Researcher: The target is the C-terminal domain-containing protein of the GreA/GreB transcription elongation factor family, from Paenibacillaceae: MRSTMNRSSQWVTEKQAMLEQLMALEDIRSKQIEQYVLQHTIEHKRLEQLLDQYIKHIQALLAMNEPPREQLVLLNHEIEIEYVEDGFIDKLCIVLPHEIDPESGKISLLSPVGQQLLLAPLHGELDLETPAGLARIKIITISRAAA

The starting antibody Fv, numbered sequentially along each chain, is: VH: QVQLQESGPGLVKPSETLSLTCTVSGGSISRGAYVWGWIRQPPGKGLEWIGSITNSGSTNYNPSLKSRVTISVDTSKNQFSLKMNSMTAADTAVYYCARGRLRIGLSDHPRLNIAISYWGQGTLVTVSS VL: QSALTQPPSVSGAPGQRVAISCTGSSANIGAGGGVHWYQQLPRTAPKLLIYGNNNRPSGVPDRFSGSQSGTSASLVITGLQPEDEADYFCQSFDISLNASVFGTGTKVTVL

Structure prediction before any mutation:
């Protein structure tokens, strides 16, 4: 019951959140492209590609009757990462720009770290580029924050 | 195995400048998202953060010491250093170099709430005439 | 300067539970960045014991645990052992100072 019916009910609730996010993401895509046009940076092109890729992914999820088997990092998911070199754990949540709260680990999808983690698979390893250098990390959990 | 070793004078005269070097072995300063720091402990007292540096040269200093402190990194020698001007008797302490895990949730301003996982042995610096 | 406040000493018999408080403000512990704990044995460098409120690095026994609530944090030692006799320091980042701050230190005595 809670597994199947609540999966379906929970999936509908998640899809409703995705719909609300799509409207905000489209607005960001329009404003960010216009605001960055004069900067001539690689960041502008990477951001445009990421937003296109993410929006297409969300639209594909909205068309699904059941949640996908593969878990990817999405907006508002609480994630735990492990720094592979020393085993330290960090907790993060990728959010829309106006929801930033660095002290609680809520980072913007527009940030360099947020851009690299978005759509990363559960248990995936990646070399995360940071202002302080390259960090090899593994995604160990992905969970949606309770409402 | 990352190891940190402080080197420098154990005795400094009042008003002179302290210069300490930390040599890193078993790992590279140029790799990883780490913060390289200096902490001191006056005899029989608690720990005081002095400051830190990343491999790219970005620094953070204790505001009470900032006017007298310079921390630098030399990645080609795998070393980082502390200079502290205008030493007084109150600066007598064991000085530790350290490596901390940098929290990477902030893109433009890395959080400096770091956990210090590697400490040097410490070197006593006495300020006396 | 602002430091995190810890009791100067606590004591317990072997096998007992001791708790060490660490009291700060909304600018440091209350800002949510995480509290770290260090053990310092006599004449040695500090050793990381707990990071991010409640995480134990590899090799730290599970009788050490940490927690944070509001502007305070706590380190708990259960099953107290003679080798736990040491000084213990908490640490937090202070957003108003833009700097790390340490606690005043607590000496744990095993009776």
């Amino acid at each position: 019951m809670r597994s199947t019916m609540n999966r379906s009910s929970q999936w509908v609730t998640e899809k409703q959140a995705m719909l609300e996010q799509l409207m905000a993401l489209e607005d960001i895509r329009s404003k960010q492209i216009e605001q960055y046009v004069l900067q001539h940076t690689i960041e502008h092109k990477r951001l445009e590609q990421l937003l296109d890729q993410y929006i297409k992914h969300i639209q594909a999820l909205l068309a699904m009757n059941e949640p996908p088997r593969e878990q990817l990092v999405l907006l508002n998911h609480e994630i735990e990462i492990e720094y592979v070199e020393d085993g330290f754990i960090d907790k993060l949540c990728i959010v829309l720009p106006h929801e930033i709260d660095p002290e609680s680990g809520k980072i913007s999808l527009l940030s360099p770290v947020g851009q690299q983690l978005l759509l990363a698979p559960l248990h995936g390893e990646l070399d995360l580029e940071t202002p302080a250098g390259l960090a090899r990390i593994k995604i160990i959990t992905i969970s949606r924050a309770a409402a | 195995q990352v190891q940190l070793q402080e080197s420098g004078p154990g005795l400094v005269k009042p008003s002179e400048t302290l210069s300490l070097t930390c040599t890193v072995s078993g790992g590279s300063i140029s790799r990883g998202a780490y913060v390289w720091g200096w902490i001191r402990q006056p005899p029989g007292k608690g720990l005081e953060w002095i400051g830190s540096i990343t491999n790219s040269g970005s620094t953070n200093y204790n505001p009470s010491l900032k006017s007298r402190v310079t921390i630098s990194v030399d990645t080609s020698k795998n070393q980082f250093s502390l200079k502290m001007n205008s030493m007084t008797a109150a600066d007598t302490a064991v000085y530790y170099c350290a490596r901390g895990r940098l929290r990477i949730g902030l893109s433009d301003h890395p959080r400096l709430n770091i956990a210090i996982s590697y400490w040097g042995q410490g070197t006593l610096v006495t300020v006396s005439s | 300067q602002s430091a995190l406040t810890q009791p100067p000493s606590v004591s317990g018999a072997p096998g007992q539970r001791v708790a060490i408080s660490c009291t700060g403000s909304s600018a440091n512990i209350g800002a949510g960045g995480g509290v770290h704990w260090y053990q310092q044995l006599p004449r040695t460098a500090p050793k990381l014991l707990i990071y991010g409120n409640n995480n134990r690095p590899s090799g730290v026994p599970d009788r050490f645990s940490g927690s944070q609530s509001g502007t305070s944090a706590s380190l708990v030692i259960t099953g107290l052992q003679p080798e736990d006799e040491a000084d213990y320091f908490c640490q937090s980042f202070d957003i108003s100072l833009n700097a790390s701050v340490f606690g005043t230190g607590t000496k744990v005595t095993v009776l």

Where does it sit?

Modeller: On target strands bearing Y83, F88 and D90, flanked by the acidic E85–D86 loop, a loop through P131 and A132, and a helix with P102 and E103. CDR-H3 supplies most of the contacts. All structures and substitution effects here are inferred from prediction, not measured.

Researcher: Heavy-chain L106 rests on target P102, while light-chain framework Y51 lies against target F88 and hydrogen-bonds to the I89 backbone. What do L106G and Y51I do together?

Modeller: They are expected to hurt. Glycine only grazes the target, isoleucine keeps the F88 contact without the hydrogen bond, and the pose shifts. Either substitution could be responsible.

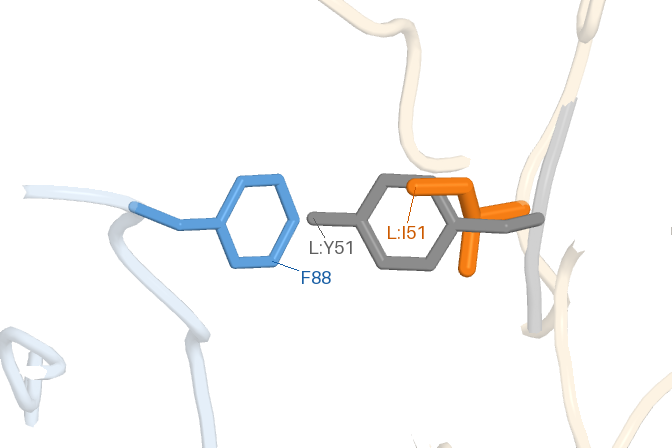
Light-chain Y51I beside target F88, with the old side chain gray, the new one orange and target residues blue. Only one of the repeated predictions is pictured each time, with dashes for its possible hydrogen bonds; the text follows the consensus of the predictions, so the two can differ.

Researcher: Heavy-chain R101 packs against target Y83 and F88 and forms a salt bridge with D86. What about R101V?

Modeller: Predicted affinity is much lower. Valine touches the same residues but cannot pair with the aspartate, so the positive charge probably matters greatly.

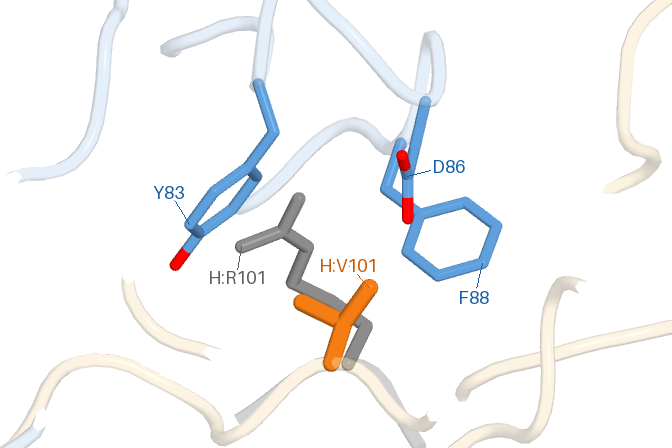
Heavy-chain R101V with target Y83, D86 and F88.

Researcher: Light-chain G32 skims target E103. Suppose G32N accompanies Y51I, at the tyrosine contacting target F88 and I89?

Modeller: That mutant underperforms in silico. Asparagine finds no lasting contact, and the I89 hydrogen bond goes. The pose shifts as with the earlier Y51I mutant, again breaking the backbone hydrogen bond between heavy-chain I104 and target Y83. That implicates Y51I, though it is never tested alone.

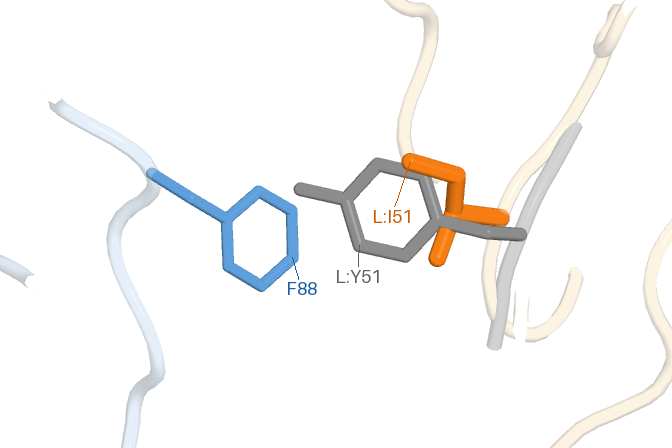
Light-chain Y51I next to target F88.

Researcher: Heavy-chain R103 pairs with target D90 and hydrogen-bonds to the K91 backbone; heavy-chain R111 pairs with target E103. How do R103N and R111Y fare?

Modeller: The combination is predicted to be harmful. Asparagine hardly reaches D90, tyrosine settles on target P131, and the binder moves. Losing the salt bridges is a plausible cause, but the substitutions' shares are unclear.

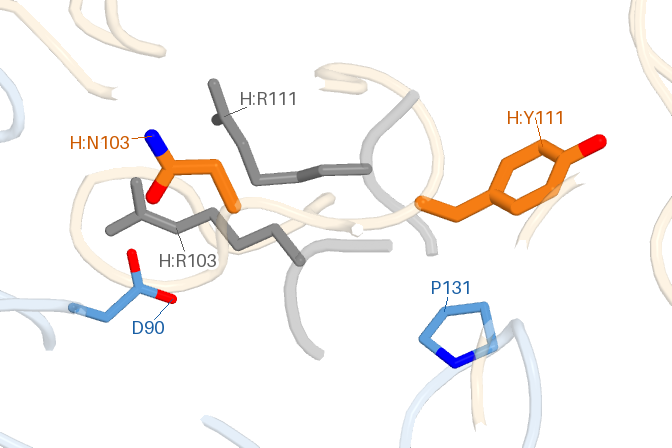
Heavy-chain R103N and R111Y with target D90 and P131.

Researcher: Return to heavy-chain R101, by target Y83, D86 and F88, and light-chain Y51, by F88 and I89. What happens with R101P plus Y51F?

Modeller: They are expected to hurt badly. No reliable pose emerges, so contacts cannot be read. Proline removes the charge and constrains the backbone, while phenylalanine lacks tyrosine's hydroxyl; either could contribute.

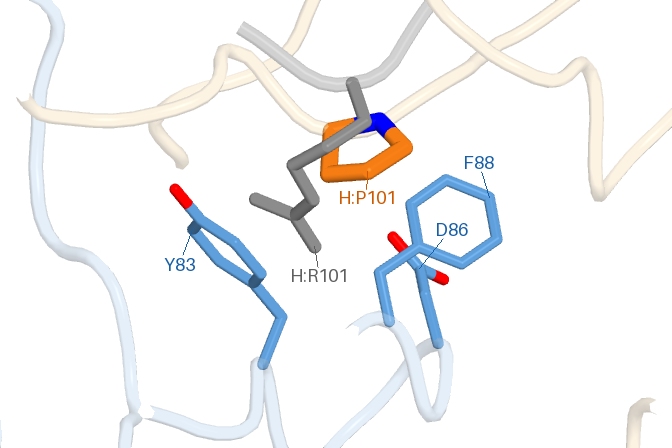
Heavy-chain R101P with target Y83, D86 and F88.

Researcher: What if heavy-chain R111L replaces the partner of target E103, and light-chain G33A replaces a glycine brushing that same glutamate?

Modeller: The pair is predicted to be harmless, with no gain, so the starting design stays. Neither new residue holds a contact. The pose shifts, and heavy-chain A33 gains a backbone hydrogen bond to target L134 and packing on A135. These may compensate, and the E103 salt bridge appears dispensable.

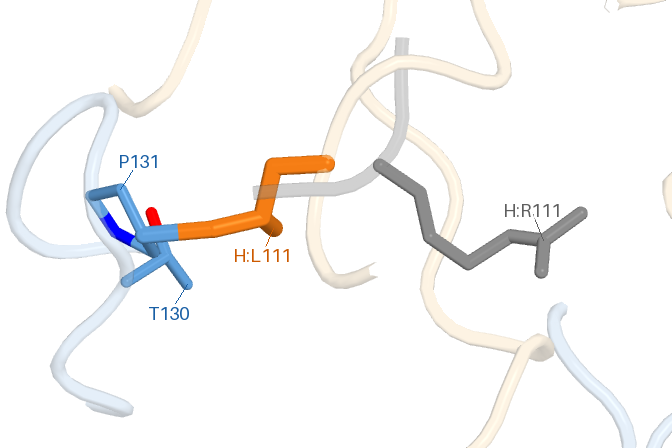
Heavy-chain R111L near target T130 and P131.

Researcher: Heavy-chain I104 nestles against target I81, Y83 and L128, with its backbone hydrogen-bonded to Y83. And I104V?

Modeller: It outperforms in silico by a wide margin and becomes the best design so far. Valine keeps the hydrogen bond and packs against target Y83, L92, V113 and L128. Being a methylene smaller, it may fit this hydrophobic pocket better and let the loop settle. Heavy-chain H109 now meets target P102, L106 reaches target I107, and heavy-chain R111 switches from target E103 to D90.

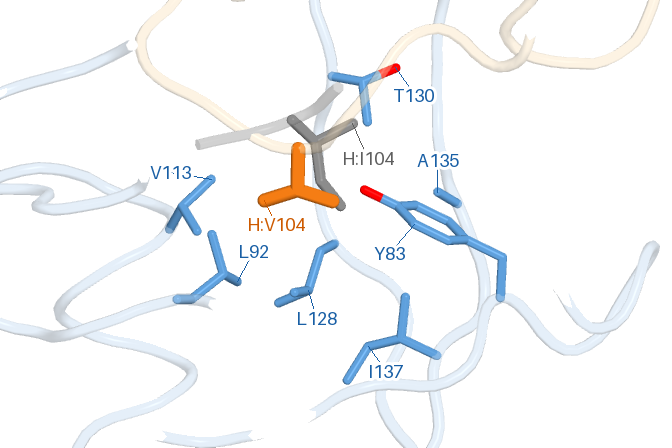
Heavy-chain I104V among target residues including Y83, L92, V113 and L128.

Researcher: In that design, neither heavy-chain T54 nor I116 touches the target consistently. What comes of T54I with I116F?

Modeller: This is predicted to be helpful, and both are carried forward in the new best design so far. Isoleucine covers target P131 and A132, a nonpolar surface that should suit it, and neighboring heavy-chain N55 gains a hydrogen bond to the A132 backbone. Phenylalanine makes no steady contact. T54I is the likelier contributor, but an indirect effect of I116F remains possible.

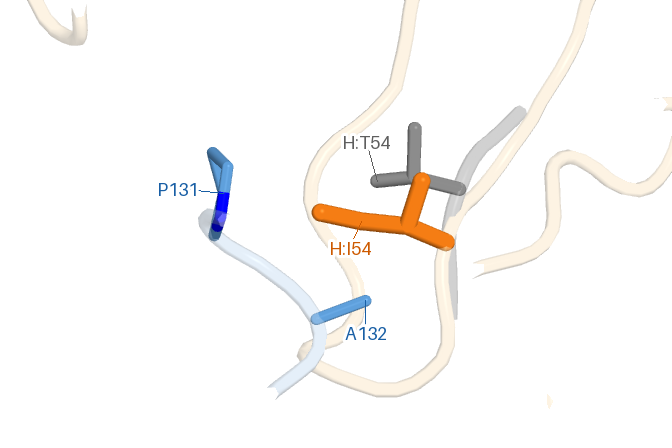
Heavy-chain T54I against target P131 and A132.

Researcher: Heavy-chain H109 leans on target P102, and heavy-chain A115 just reaches target F88. How about H109N and A115F?

Modeller: Predicted affinity falls sharply. Phenylalanine packs on F88, but asparagine loses P102. The pose also shifts, pulling heavy-chain I54 off target P131 and heavy-chain N55 off A132. This mutant alone cannot apportion the loss.

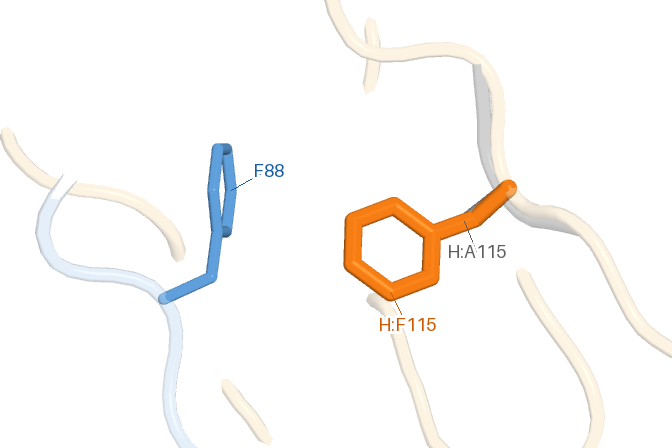
Heavy-chain A115F beside target F88.

Researcher: And heavy-chain H109N by itself, at that P102 contact?

Modeller: It too is predicted to be very harmful, so it could account for the preceding loss. Asparagine makes no stable contact, and heavy-chain L112 loses its backbone hydrogen bond to target E103. The histidine ring on the proline probably steadies this stretch of CDR-H3.

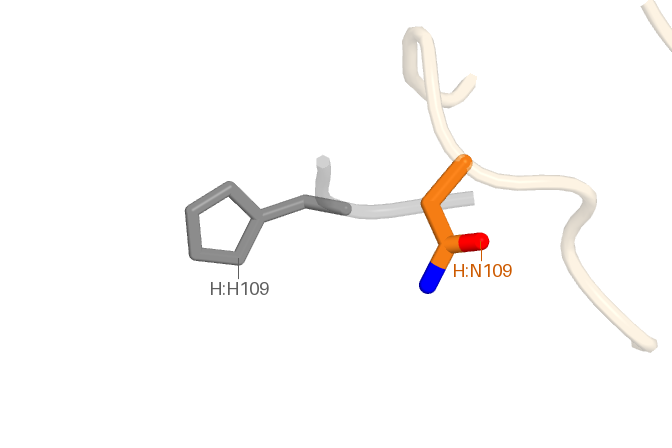
The site of heavy-chain H109N.

Researcher: Light-chain N55 sits against target I89. What does N55R do?

Modeller: Predicted affinity is about the same, so it is not kept. Arginine retains the I89 contact and forms a salt bridge with target E80, but also approaches the positive K91. Attraction and repulsion may cancel.

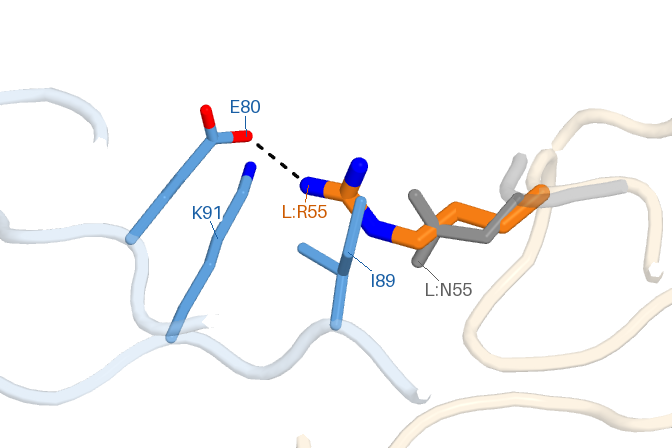
Light-chain N55R with target E80, I89 and K91.

Researcher: Light-chain G33 lightly touches target E103 and S104. What about G33W?

Modeller: The mutant underperforms in silico. Tryptophan gains no steady contact, while heavy-chain R103 loses its salt bridge to target D90 and heavy-chain V104 its packing on target Y83. Since alanine is tolerated in the earlier pair, bulk may be what disturbs CDR-H3.

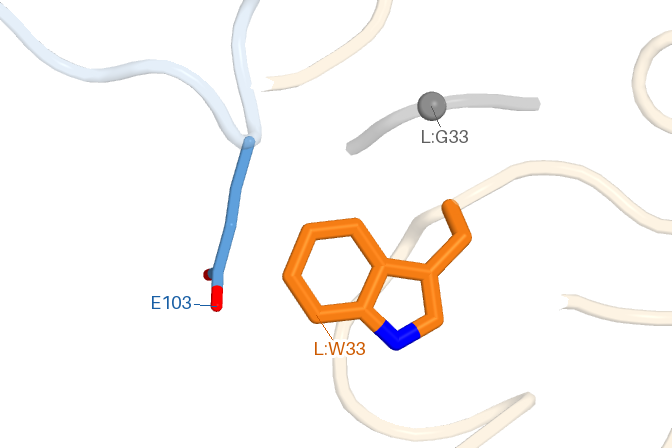
Light-chain G33W near target E103.

Researcher: Heavy-chain R111 now pairs with target D90. What is the outlook for R111F?

Modeller: It is expected to hurt. Phenylalanine finds no partner, and heavy-chain L106 slips off target I100 and I107. Leucine is tolerated in the earlier pair, where it replaces the E103 bridge, so either the D90 bridge matters more or an aromatic ring fits poorly here.

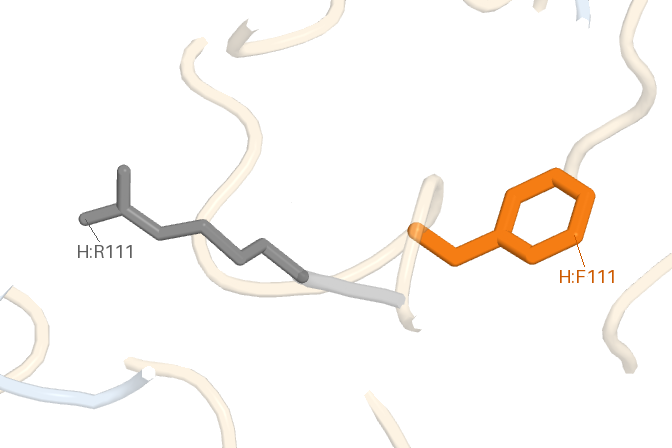
The site of heavy-chain R111F.

Researcher: Heavy-chain N55 packs on target A132 and hydrogen-bonds to its backbone, while heavy-chain A115 grazes target F88. What of N55Y with A115F?

Modeller: Predicted affinity is lower. The new rings contact A132 and F88 respectively, but the A132 hydrogen bond disappears and heavy-chain Y34 leaves target E85. Both mutants containing A115F shift the pose, hinting at crowding, though neither isolates it.

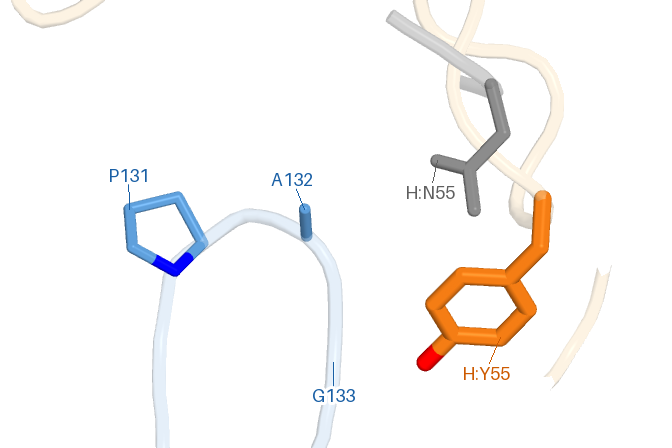
Heavy-chain N55Y with target P131, A132 and G133.

Researcher: Which design comes out best overall?

Modeller: The one with heavy-chain T54I, I104V and I116F, which far outperforms the start in silico and has a confidently predicted interface: VH: QVQLQESGPGLVKPSETLSLTCTVSGGSISRGAYVWGWIRQPPGKGLEWIGSIINSGSTNYNPSLKSRVTISVDTSKNQFSLKMNSMTAADTAVYYCARGRLRVGLSDHPRLNIAFSYWGQGTLVTVSS VL: QSALTQPPSVSGAPGQRVAISCTGSSANIGAGGGVHWYQQLPRTAPKLLIYGNNNRPSGVPDRFSGSQSGTSASLVITGLQPEDEADYFCQSFDISLNASVFGTGTKVTVL

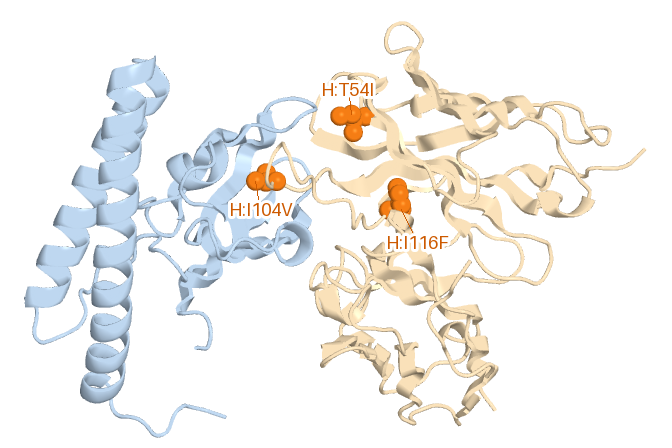
The final complex, with the target pale blue, the binder pale orange and changed side chains as orange spheres.

Researcher: So what does this target want from a binder?

Modeller: The predictions favor a compact hydrophobic side chain, valine over isoleucine, at heavy-chain 104 in the pocket by target Y83, V113 and L128. They also favor heavy-chain R101 facing target D86, H109 on target P102, and R111 at target D90, where heavy-chain R103 also pairs.

Less certainly, since the evidence comes from paired substitutions, they favor nonpolar heavy-chain I54 and hydrogen-bonding heavy-chain N55 at the target's P131–A132 loop, and light-chain Y51 along target F88 and I89. They argue against removing the charge at heavy-chain 101, replacing the ring at heavy-chain 109 with asparagine, or adding aromatic bulk at light-chain 33, heavy-chain 111 and possibly heavy-chain 115.